The target is an XRE family transcriptional regulator from Thermosipho.

Target sequence, which may cover just one domain: MTLRELREKKMLTQQQLAKLIGVTQRTISAYEIGQAKPSLDVAIRLAKALGVSVEDVFEAWVEGKSSQSPSE

Starting minibinder sequence: MESAISEFLKILLKALRMLESGELSPEEIDEIMREIQDIKEKFIREEDNSDDSDDDTDKIEFAKDWFEDVKKLLDELAAKG

In silico complex, binder last:
């Protein structure tokens, strides 16, 4: 599952998740499309907010990045 | 490759549990740092032997960033006492 899918499974908007973990909505969007890497402390907060493990966050970010076709 | 990432995540989760429980001693910090170093050496060695896939490069970079973050968190906790 990607980060986006994990977030949507919890019925959270990007803004709601951002508020929960102390980042901006744009930062959540960047994580979901693979434009930015979450740091470890952010990944821990993501895992807690999404009810998953840090390992799941790691794999979800990698999967989301691989799913994004580079299109201009 | 999957084995190296699994071992890294095990050590990372162990370190996080010890941070949350407050059961960190100087000896335990040293042990975790050694385990992280051992995983880094394995990861580098397997990278040299395995030049099959570009997908593993992103996983390796992400893992390396988290290794540095773990070291930083451990140093901050040790300094705080």
């Amino acid at each position: 599952m990607t980060l986006r899918e994990l977030r949507e499974k919890k019925m959270l908007t990007q803004q709601q998740l951002a508020k929960l973990i102390g980042v901006t909505q744009r930062t959540i969007s960047a994580y979901e499309i693979g434009q930015a890497k979450p740091s470890l402390d952010v990944a821990i907060r993501l895992a807690k907010a999404l009810g998953v493990s840090v390992e799941d966050v790691f794999e979800a970010w990698v999967e989301g990045k691989s799913s994004q076709s580079p299109s201009e | 490759m999957e084995s190296a990432i699994s071992e890294f995540l095990k050590i990372l989760l162990k370190a996080l549990r010890m941070l949350e429980s407050g059961e960190l001693s100087p000896e335990e910090i040293d042990e975790i740092m050694r385990e992280i170093q051992d995983i880094k050496e394995k990861f580098i060695r397997e990278e040299d032997n395995s030049d099959d896939s570009d997908d593993d490069t992103d996983k390796i970079e992400f893992a390396k960033d988290w290794f540095e973050d773990v070291k930083k968190l451990l140093d901050e906790l040790a300094a705080k006492g």

Every structure and every verdict on binding below comes from computation, not from experimental measurement.

## Variant 1: F62L+W66S+E76A

Q: Does F62L+W66S+E76A enhance binding to the target?

A: No, it reduces predicted binding. All three mutations shrink side chains on the binder's third helix, and two remove aromatic rings. Neither this variant nor the starting design can be placed reliably on the target, so contacts cannot explain the decline. The starting design remains the running best.

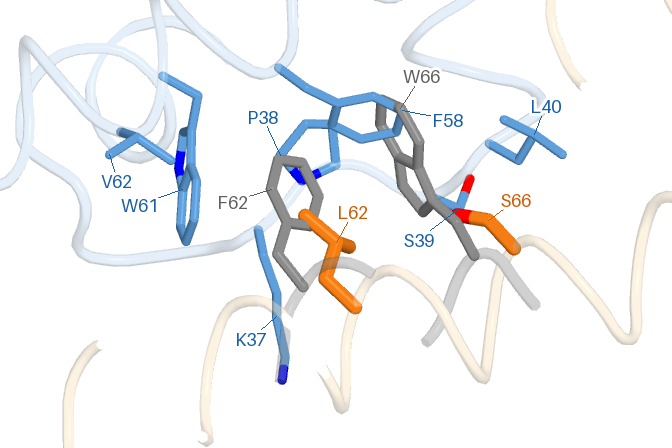
W66S and F62L near target Lys37, Pro38, Leu40, Phe58 and Trp61, with old side chains in gray, new ones in orange and target residues in blue. Dashes in these pictures mark polar contacts in a single prediction; the description keeps to bonds found in a majority of the models.

## Variant 2: L73I

Q: Would L73I be worth keeping for binding purposes?

A: Not especially; predicted binding barely changes. Isoleucine keeps this third-helix position hydrophobic while moving the side chain's branch point. The binder still has no settled position on the target, and the mutation is dropped.

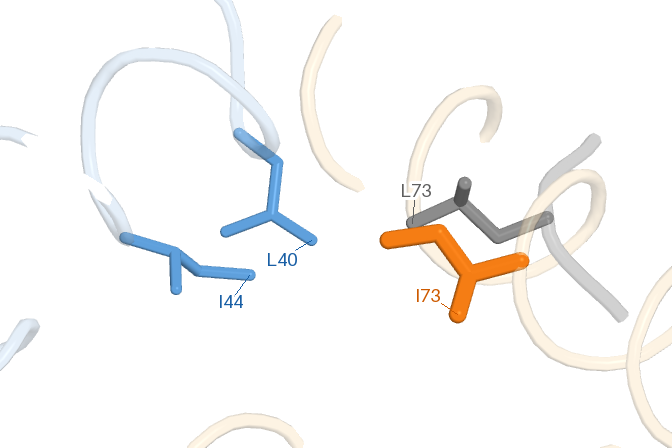
L73I with target Leu40 and Ile44.

## Variant 3: L73N

Q: What does L73N do to the strength of the complex?

A: Nothing notable is predicted. Polar asparagine fares much like leucine and isoleucine, although with the docking still uncertain, that says little about what the position prefers. The binder keeps Leu73.

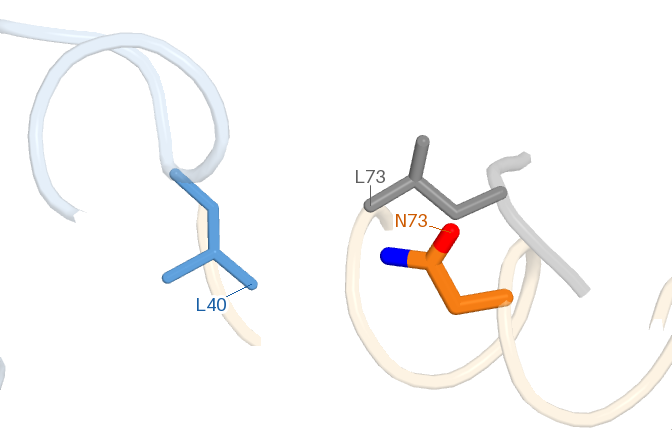
L73N with target Leu40.

## Variant 4: I5L+L16H+D55K

Q: Is I5L+L16H+D55K tolerated without loss of affinity?

A: Yes, and predicted affinity even improves, making this the running best. The binder now has a well-defined place on the target. On its first helix, Leu5 rests against target Phe58, and His16 against target Leu40 and Ile44. On its third, Lys55 forms a salt bridge with target Glu63, whose negative charge would not suit the old aspartate. Any of these could help, but their contributions cannot be separated.

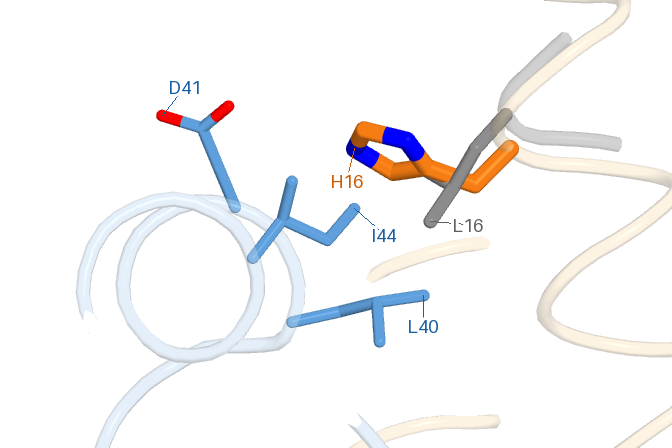
L16H with target Leu40, Asp41 and Ile44, the old binder superimposed on the new pose.

## Variant 5: D54E+D69E

Q: Is D54E+D69E worse at binding than the running best?

A: No, it is predicted to be better, and both third-helix mutations carry forward. Binder Asp69 makes a hydrogen bond to the backbone of target Leu40. Glu69, one carbon longer, bonds to the backbone of both target Leu40 and Asp41 and also nestles against Leu40. That extra reach is the likelier explanation, since binder position 54 has no lasting target contact before or after, but neither mutation is tested alone.

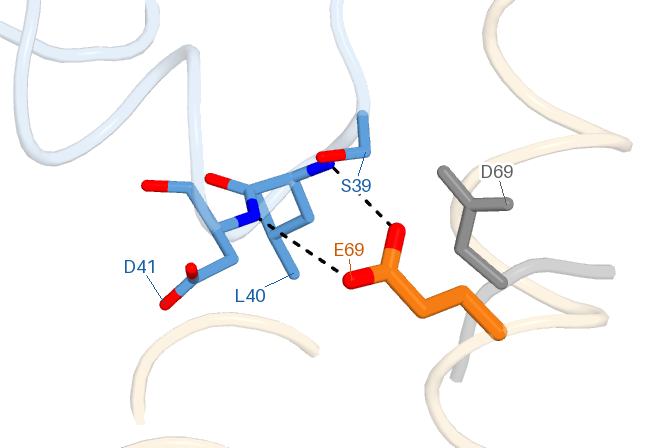
D69E with target Ser39, Leu40 and Asp41.

## Variant 6: F62L+W66S

Q: Does F62L+W66S enhance binding?

A: No, it reduces predicted binding and is discarded. In the running best, binder Phe62 lies against target Lys37, Pro38, Phe58 and Trp61. Binder Trp66 covers target Ser39, Leu40, Ala43, Val54 and Phe58, and hydrogen-bonds to the backbone of Pro38. With leucine and serine in their places, the docking becomes uncertain again. The smaller side chains probably cannot fill this largely hydrophobic patch.

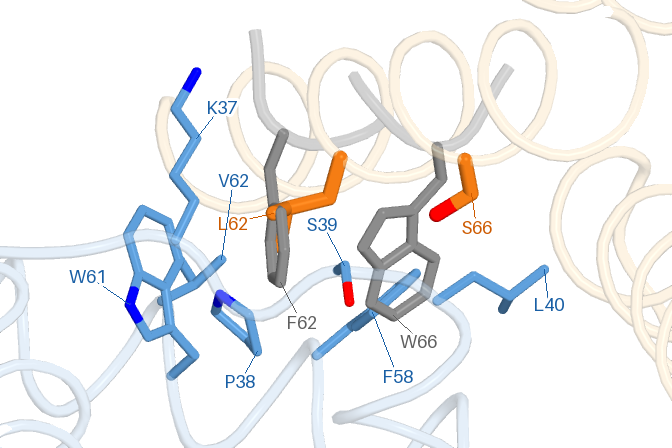
F62L and W66S with target Lys37, Pro38, Leu40, Phe58 and Trp61.

## Variant 7: K59R

Q: If K59R were adopted, would it be worth keeping?

A: Yes, predicted binding improves, and it joins the running best. Like lysine, arginine at this third-helix position leans on target Phe58 and Val62, but it adds a salt bridge to target Glu59. Its longer reach and broad charged tip plausibly let it do both jobs. Elsewhere, binder Glu69 gains contact with target Ser39.

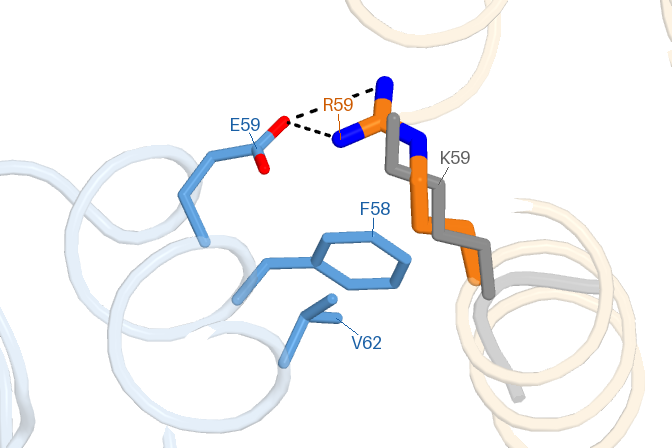
K59R with target Phe58, Glu59 and Val62.

## Variant 8: D58L

Q: What does D58L do to the strength of the complex?

A: Nothing notable in the prediction, so the binder keeps Asp58. This third-helix aspartate forms a salt bridge with target Lys65. Leucine gives up the bridge but touches target Val62 and Ser66 as well as Lys65, while binder Ser6 gains a hydrogen bond to target Glu55. The gains and the loss appear to cancel.

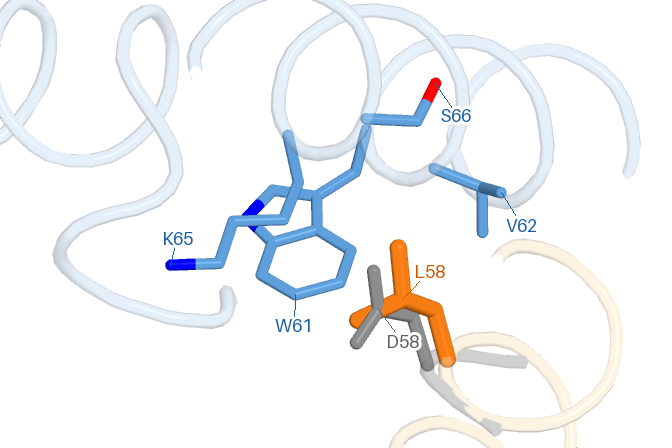
D58L with target Trp61, Val62, Lys65 and Ser66.

## Variant 9: E69A+V70A

Q: Is E69A+V70A tolerated without loss of affinity?

A: No, predicted affinity falls sharply, and the running best stands. Binder Glu69's hydrogen bonds to the backbone of target Leu40 and Asp41 vanish along with its packing, and binder His16 loses touch with target Leu40. A new salt bridge from binder Glu61 to target Lys37 does not compensate. Binder Val70 only grazes target Leu40, so losing the glutamate probably matters more, though this variant cannot prove it.

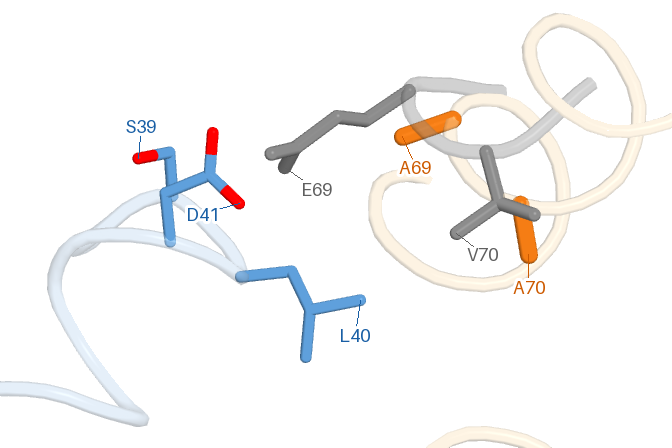
E69A and V70A with target Ser39, Leu40 and Asp41.

## Variant 10: L9I+G81Q

Q: Is L9I+G81Q worse at binding than the running best?

A: No, its modelled binding is better, and both mutations stay. On the first helix, Ile9 retains leucine's contacts with target Glu55 and Phe58 and adds Val54. Binder Leu5 also reaches target Glu59, and binder Ser6 hydrogen-bonds to target Glu55. Gln81, at the binder's end, makes no consistent contact, which suggests, without establishing, that the gain comes from a better-seated first helix.

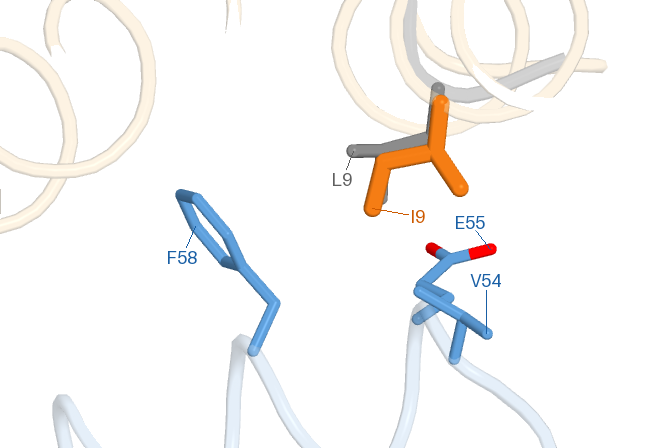
L9I with target Val54, Glu55 and Phe58.

## Variant 11: S6T+W66S

Q: Does S6T+W66S enhance binding?

A: No, it greatly reduces predicted binding and is dropped. The binder no longer docks reliably. Threonine retains a hydroxyl like the one binder Ser6 offers target Glu55, whereas serine cannot replace the broad ring that binder Trp66 sets among target Leu40, Ala43, Val54 and Phe58. W66S is the main suspect: every variant containing it declines, although it never appears alone.

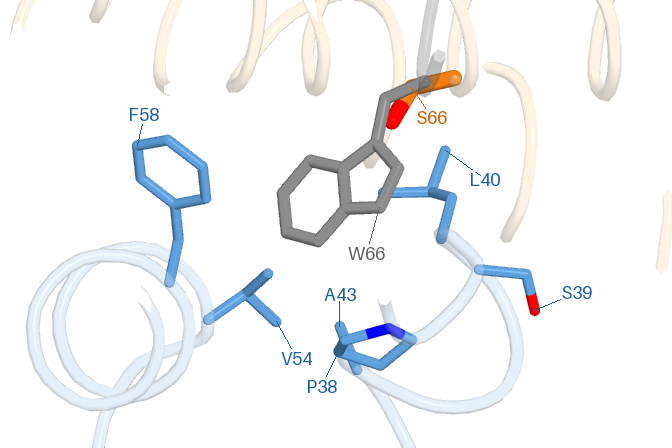
W66S with target Pro38, Ser39, Leu40, Ala43, Val54 and Phe58.

## Variant 12: F8T

Q: Would F8T be worth keeping for binding purposes?

A: Yes, computed binding improves, and this becomes the running best. Neither phenylalanine nor the smaller, polar threonine at this first-helix position steadily touches the target. Binder Ser6 even loses its hydrogen bond to target Glu55, and binder Ile9 its contact with target Phe58. The contacts do not explain this gain.

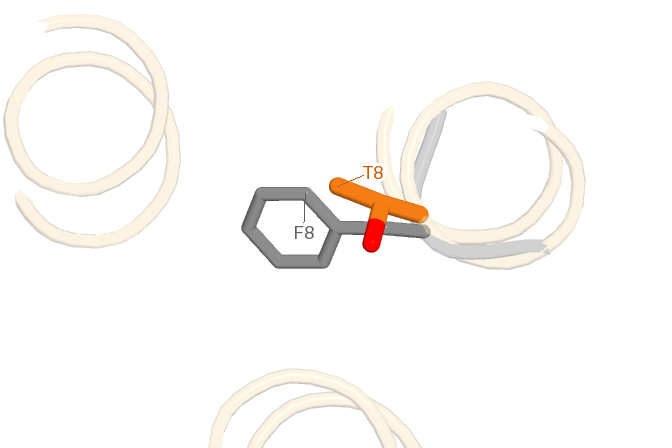
F8T, with no target residue near enough to show.

## Variant 13: K42A+L77R

Q: What does K42A+L77R do to the strength of the complex?

A: Nothing notable is expected, and neither mutation is kept. The binder loses a positive charge on its second helix and gains one on its third. Neither site engages the target before or after, which fits the neutral result.

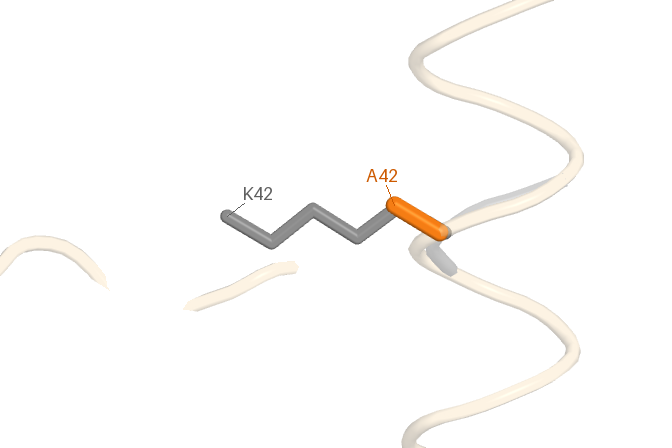
K42A, with no target residue close enough to draw.

## Variant 14: F67Y

Q: Is F67Y tolerated without loss of affinity?

A: No, the predicted loss is large, so the binder keeps Phe67. This third-helix position has no stable target contact with either ring. Yet with tyrosine, binder Leu5 loses its contacts with target Glu55, Phe58 and Glu59, while binder Ile9 regains target Phe58. The added hydroxyl may disturb the binder's internal packing and shift its first helix.

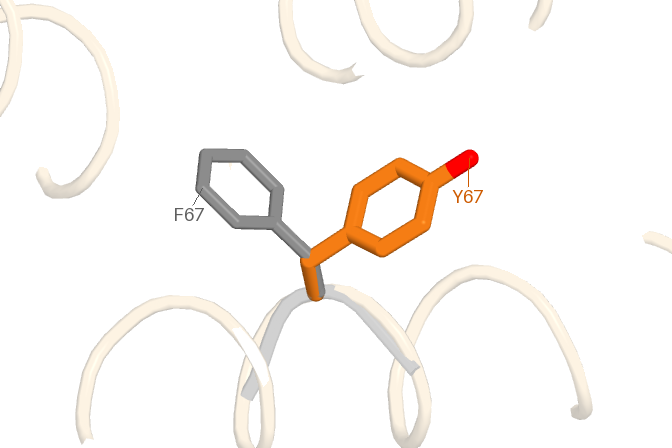
F67Y, with no target residue near enough to appear.

## Variant 15: D65E

Q: Is D65E worse at binding than the running best?

A: No, the two are predicted to be comparable, and the binder keeps Asp65. Glutamate at this third-helix position still touches target Lys37 but lacks aspartate's salt bridge to it. That bridge seems dispensable, at least while a negative charge stays near the lysine.

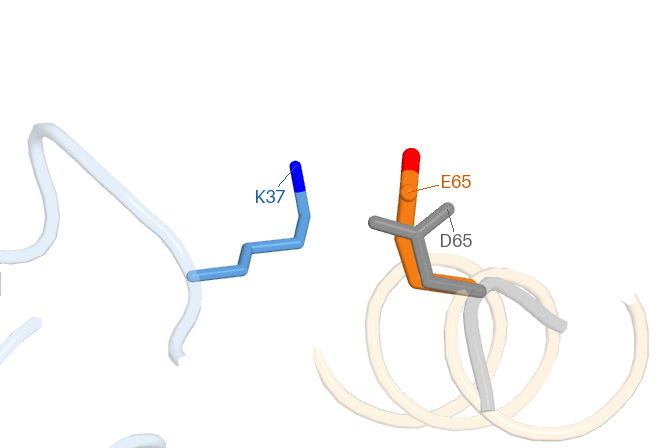
D65E with target Lys37.

## Variant 16: L13A

Q: Does L13A enhance binding?

A: No, it cuts predicted binding steeply and is rejected. From the first helix, binder Leu13 spans target Ile44 and Val54, while alanine reaches only Val54. Binder Leu5 also loses target Glu55 and Glu59, and binder His16 trades its hydrogen bond to target Asp41 for simple contact. New contacts from binder Ile9 and Lys10 do not make up the difference. Leucine's bulk probably both covers this hydrophobic patch and positions the helix.

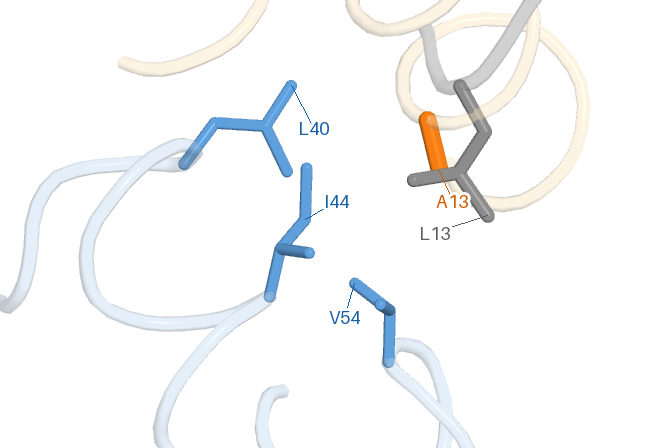
L13A with target Leu40, Ile44 and Val54.

## Variant 17: A63S+D65I

Q: If A63S+D65I were adopted, would it be worth keeping?

A: No, predicted binding declines severely, so the running best is unchanged. On the third helix, Ser63 still meets target Phe58 but brings a polar hydroxyl to a nonpolar contact. Ile65 still meets target Lys37, without the salt bridge. D65E loses that bridge with little effect, so the cause may instead be the missing charge, isoleucine's shape, the serine, or a combination.

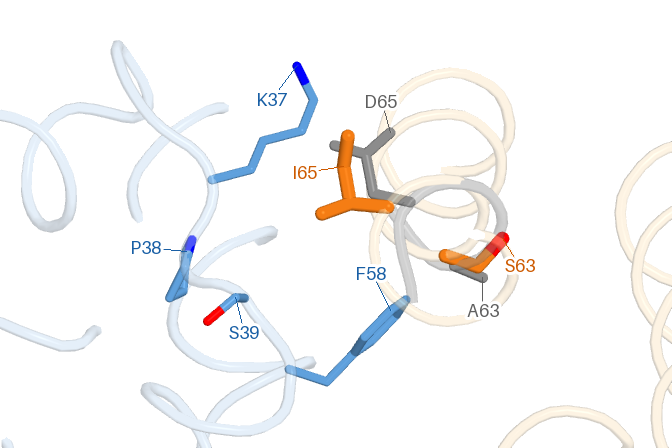
D65I and A63S with target Lys37, Pro38, Ser39 and Phe58.

## Variant 18: E54L

Q: What does E54L do to the strength of the complex?

A: Nothing notable is predicted, and the binder keeps Glu54. Neither the charged nor the hydrophobic side chain holds a contact with the target, so this third-helix position appears permissive.

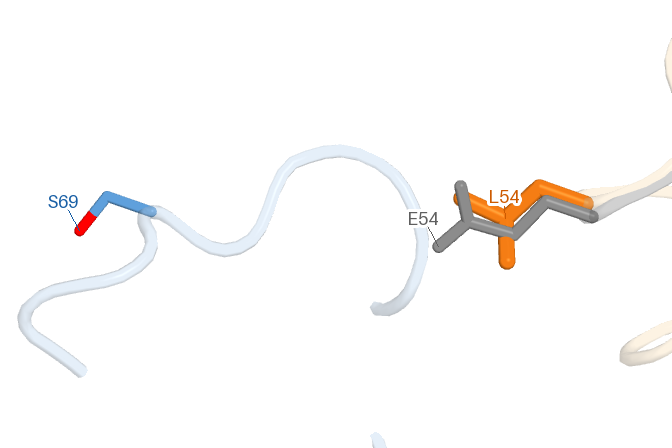
E54L with target Ser69.

## What this target wants

The best design overall is variant 12, which carries I5L+F8T+L9I+L16H+D54E+D55K+K59R+D69E+G81Q. It is predicted to bind far better than the starting design, through a confidently modelled interface.

Final sequence: MESALSETIKILLKAHRMLESGELSPEEIDEIMREIQDIKEKFIREEDNSDDSEKDTDRIEFAKDWFEEVKKLLDELAAKQ

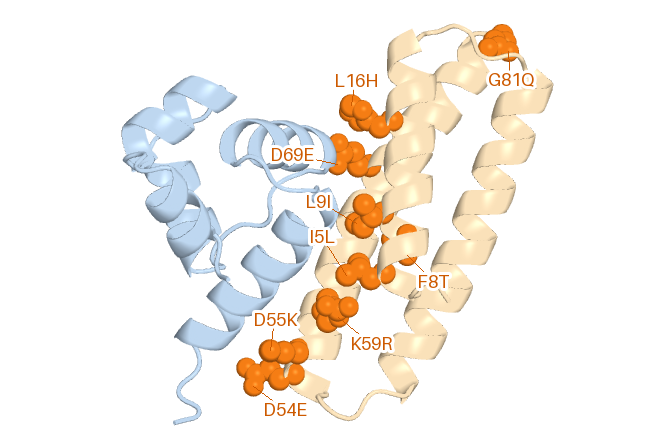
The whole final complex, with the target in pale blue, the binder in pale orange and side chains that differ from the start as orange spheres.

The predictions favor a hydrophobic center built from the binder's first and third helices. Large aromatics, binder Phe62 and Trp66, cover the surface around target Pro38 and Phe58, with small, nonpolar Ala63 beside them. Aliphatic side chains, binder Leu5, Ile9 and Leu13, extend that cover from target Phe58 across Val54 to Ile44.

Around this center, they favor polar side chains long enough to reach their partners. Binder Glu69 bonds to the target backbone at Leu40 and Asp41, and binder His16 combines packing with a hydrogen bond to target Asp41. Positive charges at binder Lys55 and Arg59 pair with target Glu63 and Glu59, respectively. Binder Asp58 and Asp65 pair with target Lys65 and Lys37, though leucine at 58 or glutamate at 65 does about as well.

The predictions argue against shrinking binder Leu13, replacing the aromatic pair with smaller residues, trimming Glu69 and Val70 to alanine, or combining Ser63 with Ile65. They also favor phenylalanine over tyrosine at binder position 67, where a single added hydroxyl is costly even without a steady target contact.